Target, a DUF2188 domain-containing protein from Bacilli: MADNKNSDDRNQYFQDRAGTDEANFHVVPNDEEGWAVKKEGEDEPELTTGSKSEAVDKAKEMAKEAGTMAIIHNDEGRIEDQENYRQ

Starting design, a 70-residue minibinder: QFLSREVEMAYIYFLDQLPRVGLDINKDKKLVIELQNEFLDNFKKELKKSKKSPFKIMEEVFERVIKKLQ

The site combines a target helix carrying Tyr13, Phe14 and Arg17 with strands carrying His26, Ile71, His73 and the stretch from Glu80 to Asn84. Target loops add Glu40, Gly41, Arg78 and Ile79. The binder's first helix reaches both the helix and the strands, its second lies along target residues 78 to 83, and its third approaches target Arg10 and Phe14.

The structures here are predictions, and every binding outcome is inferred from them, not measured. Each mutant is built from and compared with the baseline, the best design so far, beginning with the starting design.

## Mutant 1: positions 2 and 11

The binder bearing Phe2→Leu/Tyr11→Pro is predicted to stick to the target worse than the baseline. Binder Tyr11 nestles among target His26, Ile71, His73 and Ile79 and hydrogen-bonds to His73. Proline keeps only the Ile79 contact and may also strain the first helix. Binder Leu2 merely grazes the target where Phe2 rested on Pro29 and Gly77, so either replacement could contribute.

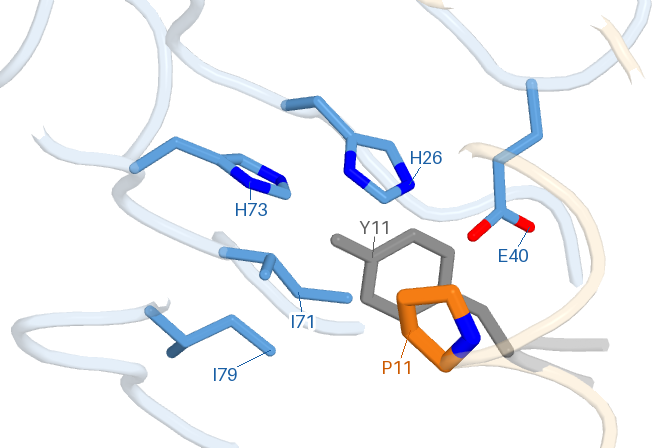
Tyr11→Pro, with the old side chain gray, the new one orange, and target His26, Glu40, Ile71, His73 and Ile79 blue. Here and below, any dashes link polar atoms that lie close in one sampled model; the text counts only contacts that most of the models share.

## Mutant 2: positions 11 and 25

With Tyr11→Lys/Ile25→Gln, the binder's modelled hold loosens sharply. Lysine still reaches target His26 and His73 but gives up Ile71 and Ile79, suggesting that a charged chain is a poor substitute for a ring beside these hydrophobic residues. In the binder's loop, Gln25 keeps target Met69 but loses Asn84.

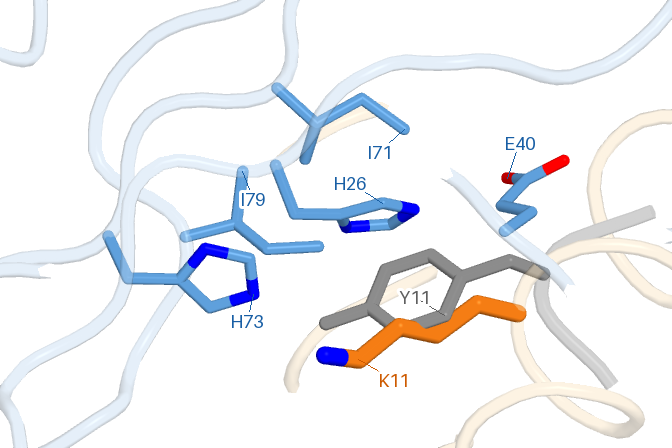
Tyr11→Lys among target His26, Ile71, His73 and Ile79.

## Mutant 3: positions 42 and 55

After Asn42→Asp/Phe55→Gln, predicted affinity roughly holds, and the baseline stays. Binder position 42 has no lasting target partner in either form. On the third helix, glutamine preserves the contact with target Phe14 and adds Arg10, so an aromatic ring seems unnecessary there.

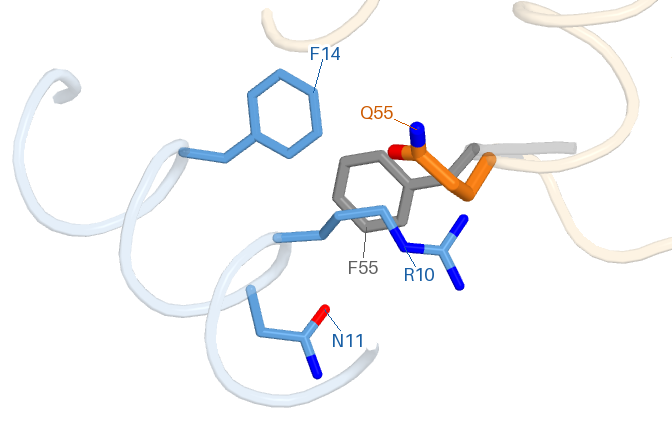
Phe55→Gln beside target Arg10, Asn11 and Phe14.

## Mutant 4: positions 5 and 55

Bearing Arg5→Gln/Phe55→Thr, the binder is expected to bind with about unchanged strength. Binder Arg5's hydrogen bond to the backbone of target Gly41 disappears, and Thr55 leaves target Phe14 and only brushes Asp9. The salt bridge from binder Glu59 to target Arg10 also goes. These contacts appear dispensable, although a new one between binder Glu8 and target Phe14 may compensate.

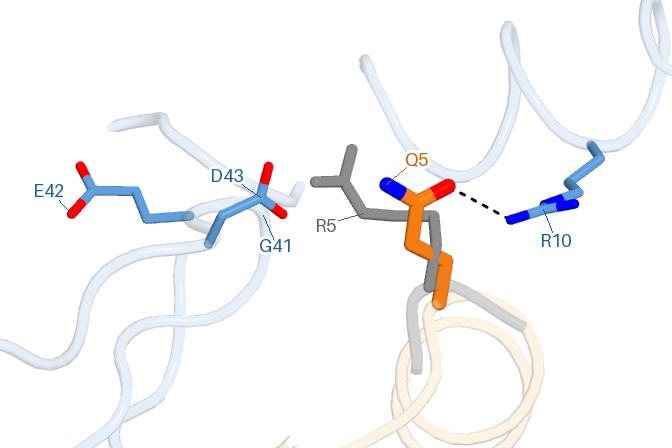
Arg5→Gln near target Arg10, Gly41, Glu42 and Asp43.

## Mutant 5: positions 8 and 16

The Glu8→Asn/Asp16→Gln mutant sticks less well than the baseline in the prediction. Both replacements neutralize first-helix acids, removing salt bridges to target Lys38 and Arg17, respectively. Hydrogen bonds to the target's Gly41 backbone and Tyr13 vanish too. These polar losses plausibly explain the decline, but their shares cannot be separated.

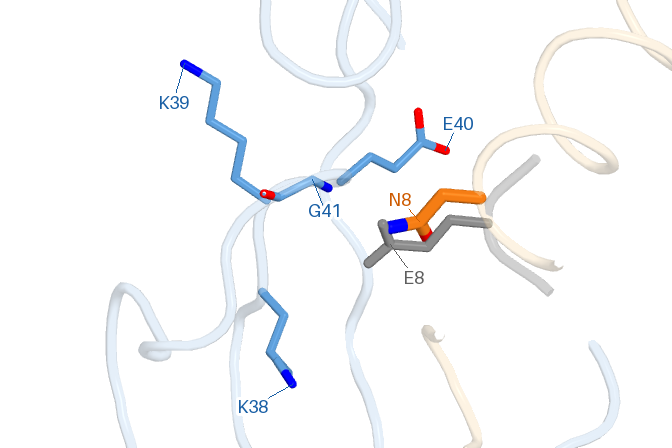
Glu8→Asn beside target Lys38, Glu40 and Gly41.

## Mutant 6: positions 5 and 55

With Arg5→Asn/Phe55→Asn, the computed hold is essentially unchanged. Both asparagines only skim the target, giving up the contacts with its Gly41 and Phe14. This again suggests that neither original side chain is essential.

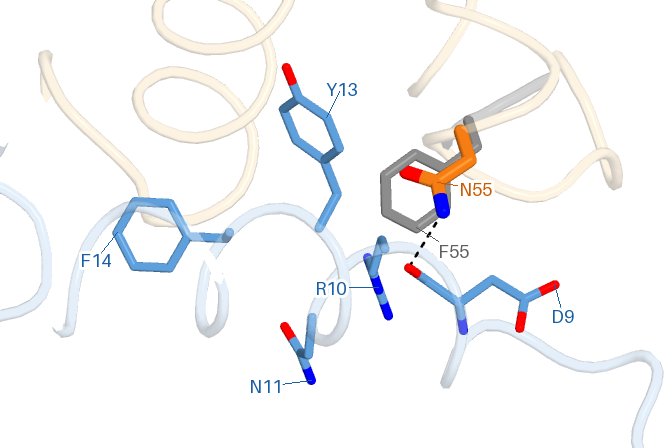
Phe55→Asn near target Arg10, Tyr13 and Phe14.

## Mutant 7: positions 5 and 37

As a result of Arg5→Met/Asn37→Met, predicted affinity decreases greatly. On the binder's second helix, Asn37 lies against target Arg78 and hydrogen-bonds to the backbone of Ile79. Methionine still touches Ile79, but its side chain cannot supply that bond, and binder Ile33 loses Ile79 as well. Binder Met5 has no stable contact, but earlier tolerance at that position makes 37 the likelier cause.

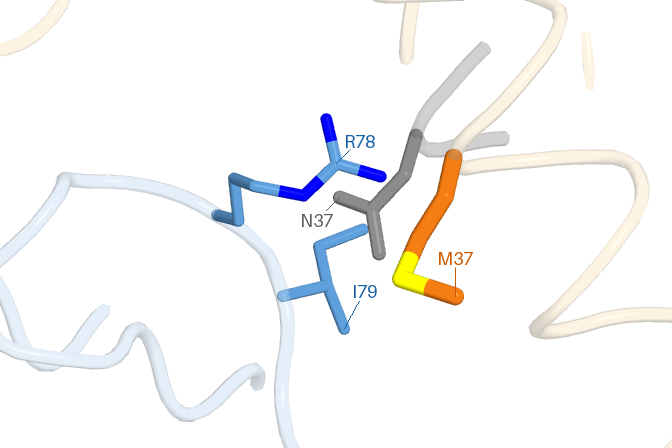
Asn37→Met against target Arg78 and Ile79.

## Mutant 8: positions 16 and 59

Bearing Asp16→Glu/Glu59→Lys, the binder binds with much the same modelled strength. The longer acid at 16 preserves the hydrogen bond to target Tyr13 and the salt bridge to Arg17. Reversing the charge at 59 removes the bridge to target Arg10, apparently at little cost. The starting design remains the baseline.

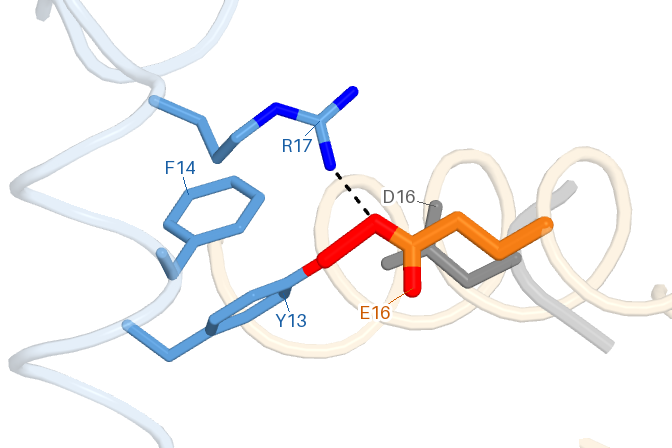
Asp16→Glu beside target Tyr13, Phe14 and Arg17.

## Mutant 9: positions 26 and 55

The binder bearing Asn26→Asp/Phe55→Ile is predicted to stick better than the baseline. In the binder's loop, Asp26 retains the hydrogen bond to target Asn84 and now also rests against that residue. Binder Ile55 touches target Arg10 as well as Phe14, while binder Asp16 loses its bond to target Tyr13. A closer fit at either replaced position could explain the gain, though glutamine at 55 reached the same partners without a net benefit. Both replacements enter the baseline.

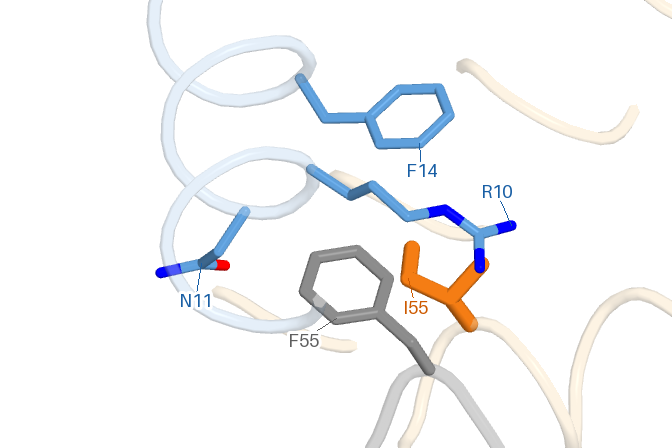
Phe55→Ile beside target Arg10, Asn11 and Phe14.

## Mutant 10: positions 8 and 55

With Glu8→Met/Ile55→Lys, the predicted hold loosens. Methionine stays against target Glu40 but forfeits the hydrogen bond to the Gly41 backbone. Lysine leaves target Arg10 and Phe14, perhaps repelled by the arginine. Binder Met9 and Glu59 also lose target Asn11 and Arg10, respectively, so the cost may be shared.

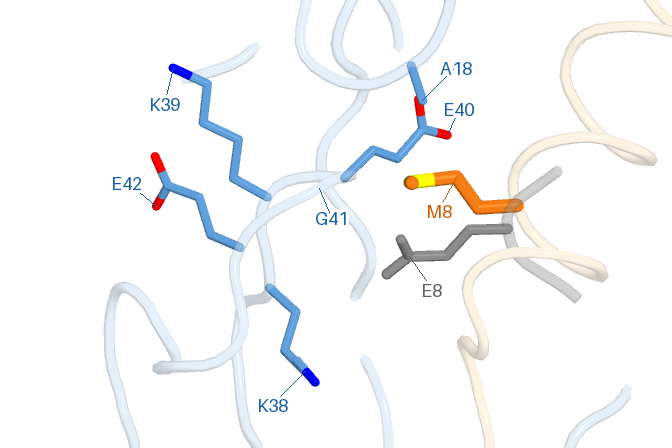
Glu8→Met near target Lys38, Glu40 and Gly41.

## Mutant 11: positions 12 and 13

As a result of Ile12→Ser/Tyr13→Phe, computed affinity increases. Binder Ile12 lay against target Phe14, Arg17 and Ala18, whereas the small serine hydrogen-bonds to target Asn24. Binder position 13 loses its contact with target Phe14. Farther along the first helix, Leu15 now leans on target Arg86 and Asp16 forms a salt bridge with it. Less bulk may let the helix settle differently, although neither replacement is tested alone. Both join the baseline.

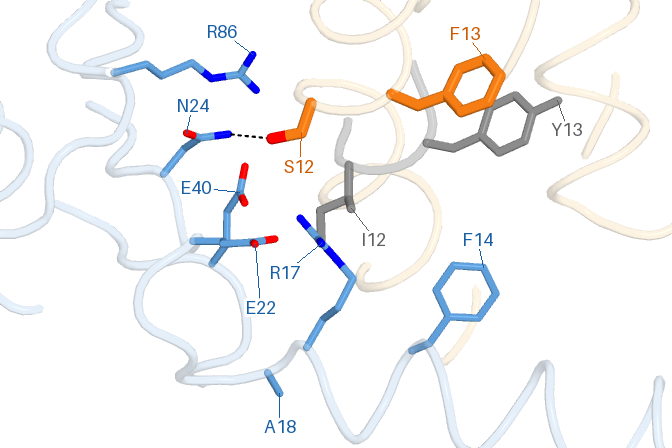
Ile12→Ser/Tyr13→Phe with target Phe14, Arg17, Asn24 and Arg86.

## Mutant 12: positions 9 and 11

Bearing Met9→Glu/Tyr11→His, the binder is expected to bind less strongly. Binder Met9 spans target Tyr13, Phe14 and Arg17; glutamate keeps only Phe14 and adds a hydrogen bond to the Gln15 backbone. Histidine bonds to target Gln82 but loses His73 and Ile79. The links to target Asn24 and Arg86 also disappear, and the new hydrogen bonds seem not to repay these losses.

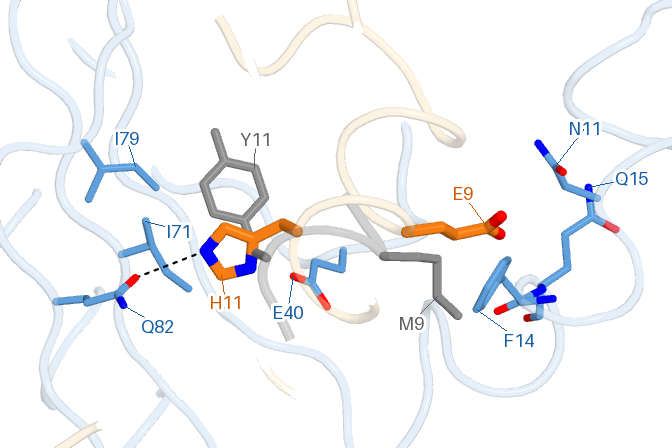
Met9→Glu/Tyr11→His with target Phe14, Gln15, Ile71, Ile79 and Gln82.

## Mutant 13: positions 8 and 12

The Glu8→Asp/Ser12→Arg mutant sticks worse than the baseline in the model. This is despite new salt bridges from binder Asp8 to target Lys38 and from binder Arg12 to target Glu22. The binder shifts position, losing the bond to target Asn24 and the contact between its own Leu15 and target Arg86. The bulky arginine, the shorter acid or both may disturb how the helix sits.

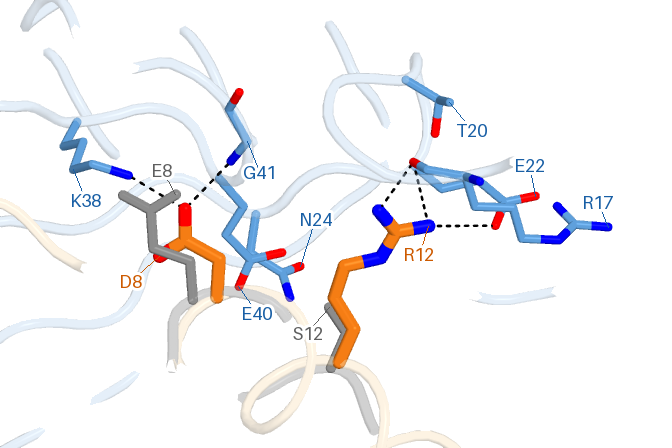
Glu8→Asp/Ser12→Arg near target Glu22, Asn24 and Lys38, with the old binder superimposed on the new pose.

## Mutant 14: positions 11 and 37

With Tyr11→Ser/Asn37→Glu, the modelled hold weakens. Serine scarcely reaches the patch that tyrosine covered, and binder Leu15 parts from target Arg86. Glutamate maintains a hydrogen bond to the backbone of target Ile79 and adds a salt bridge to Arg78. The missing ring is therefore the more plausible cause.

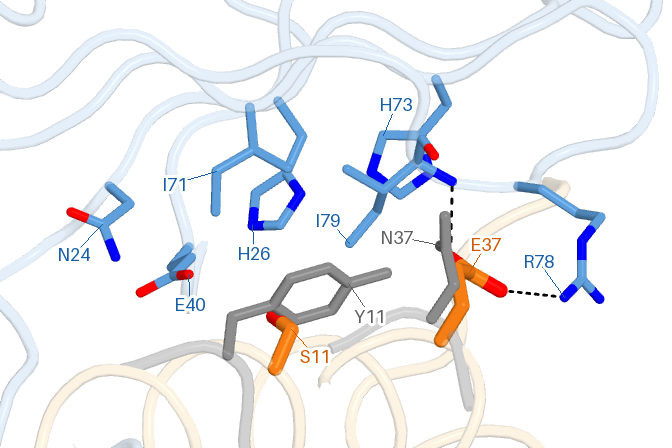
Tyr11→Ser/Asn37→Glu with target His26, Ile71, His73, Arg78 and Ile79.

## Mutant 15: positions 9 and 37

As a result of Met9→Trp/Asn37→Lys, predicted affinity falls steeply. Despite its size, tryptophan touches only Phe14 on the target helix. Lysine loses the backbone bond to target Ile79 and brings a positive charge near Arg78. Binder Leu15, Asp26 and Ile33 also lose contacts. The parallel with Asn37→Met suggests that the backbone bond matters, though tryptophan may add to the damage.

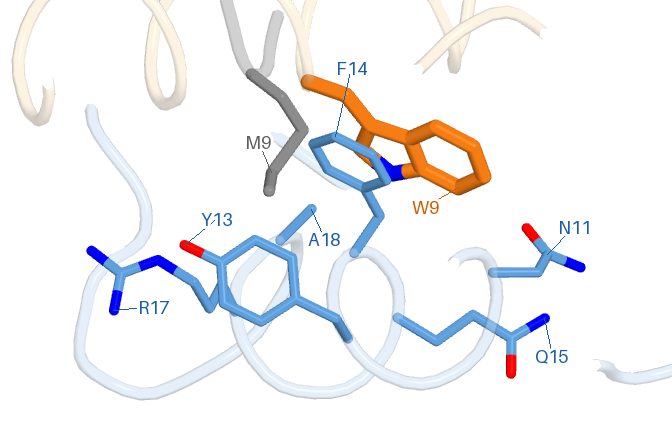
Met9→Trp beside target Tyr13, Phe14 and Arg17.

## Mutant 16: positions 36 and 40

Bearing Gln36→Glu/Leu40→Pro, the binder binds less strongly in the prediction. Glutamate preserves glutamine's contacts with target Ile79 and Gln82, and binder Leu40 had little contact to lose. Proline may instead distort the second helix, which would fit the more distant losses at target Ile71, Asn24 and Arg86. The new acid could also contribute.

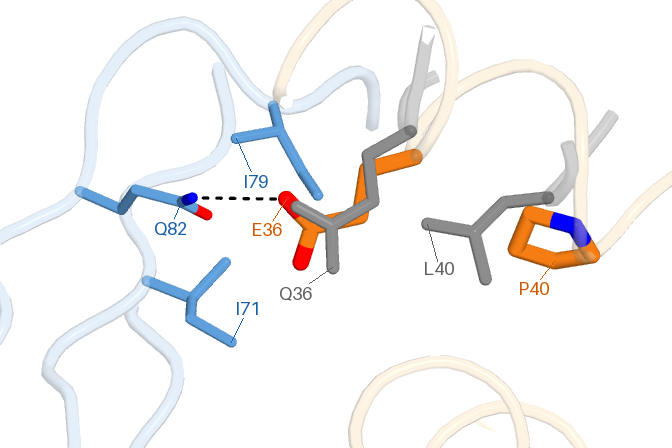
Gln36→Glu/Leu40→Pro near target Ile71, Ile79 and Gln82.

## Mutant 17: positions 15 and 41

The binder bearing Leu15→Gln/Asp41→Asn is computed to stick less well than the baseline. Leucine rests on target Met69 and Arg86, whereas polar glutamine makes only glancing contact. Neutralizing binder Asp41 removes its salt bridge to target Arg78. Binder Ser12 and Asp16 also lose their partners, so both direct and indirect effects may count.

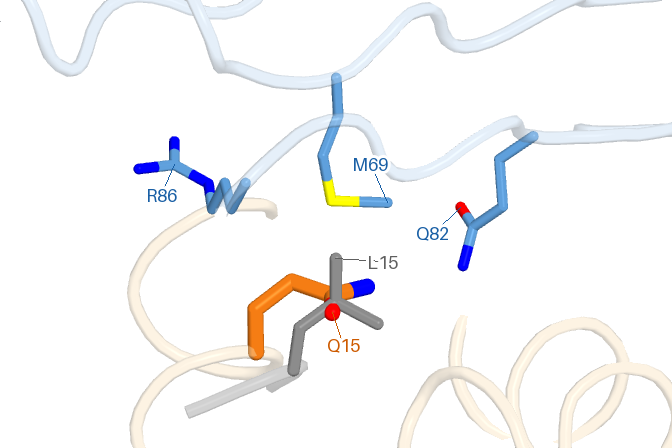
Leu15→Gln beside target Met69, Gln82 and Arg86.

## Mutant 18: positions 2 and 6

With Phe2→Thr/Glu6→Gln, the expected hold loosens. Neither side chain at binder position 2 engages the target consistently. Binder Gln6 loses the contact that glutamate made with target Phe14, and binder Leu15 leaves target Arg86. These small changes do not clearly explain the result.

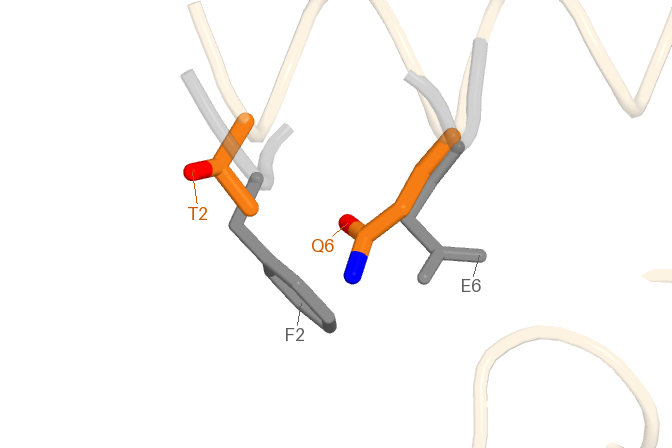
Phe2→Thr/Glu6→Gln, with the old binder superimposed on the new pose and no target residue close enough to draw.

## The best design and what the target wants

Mutant 11 is the best overall. It carries Ile12→Ser/Tyr13→Phe/Asn26→Asp/Phe55→Ile and is predicted to bind better than the starting design, with a confidently modelled interface.

Final design: QFLSREVEMAYSFFLDQLPRVGLDIDKDKKLVIELQNEFLDNFKKELKKSKKSPIKIMEEVFERVIKKLQ

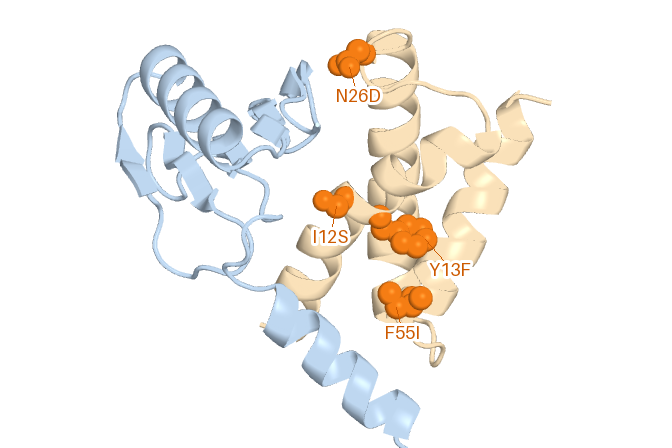
The final complex, with the target pale blue, the binder pale orange and the side chains that differ from the start as orange spheres.

Because replacements come in pairs, preferences at single positions are inferences. On the binder's first helix, the predictions favor tyrosine at 11 to cover target His26, Ile71, His73 and Ile79. Around it, they favor glutamate at 8 for the target's Gly41 backbone, flexible, hydrophobic methionine at 9 for the target helix, and a small polar residue at 12 for target Asn24. Leucine at 15 and an acid at 16 together engage target Arg86.

On the second helix, they favor a side chain at 37 that hydrogen-bonds to the backbone of target Ile79, as asparagine does, and an acid at 41 facing target Arg78. Binder Lys29 pairs with target Asp81 and Glu83, and binder Ile33 and Gln36 meet target Ile79 and Gln82, though 29 and 33 are never varied. In the loop, binder Ile25 and Asp26 hold target Asn84. Binder positions 5, 42, 55 and 59 appear more forgiving, with the possible exception of lysine at 55.

The predictions disfavor replacing binder Tyr11, putting methionine or lysine at 37, neutralizing the acid at 8, and placing proline within a helix. They also caution against trading existing fit for an extra salt bridge or hydrogen bond, since several mutants gain one and are still predicted to bind less strongly.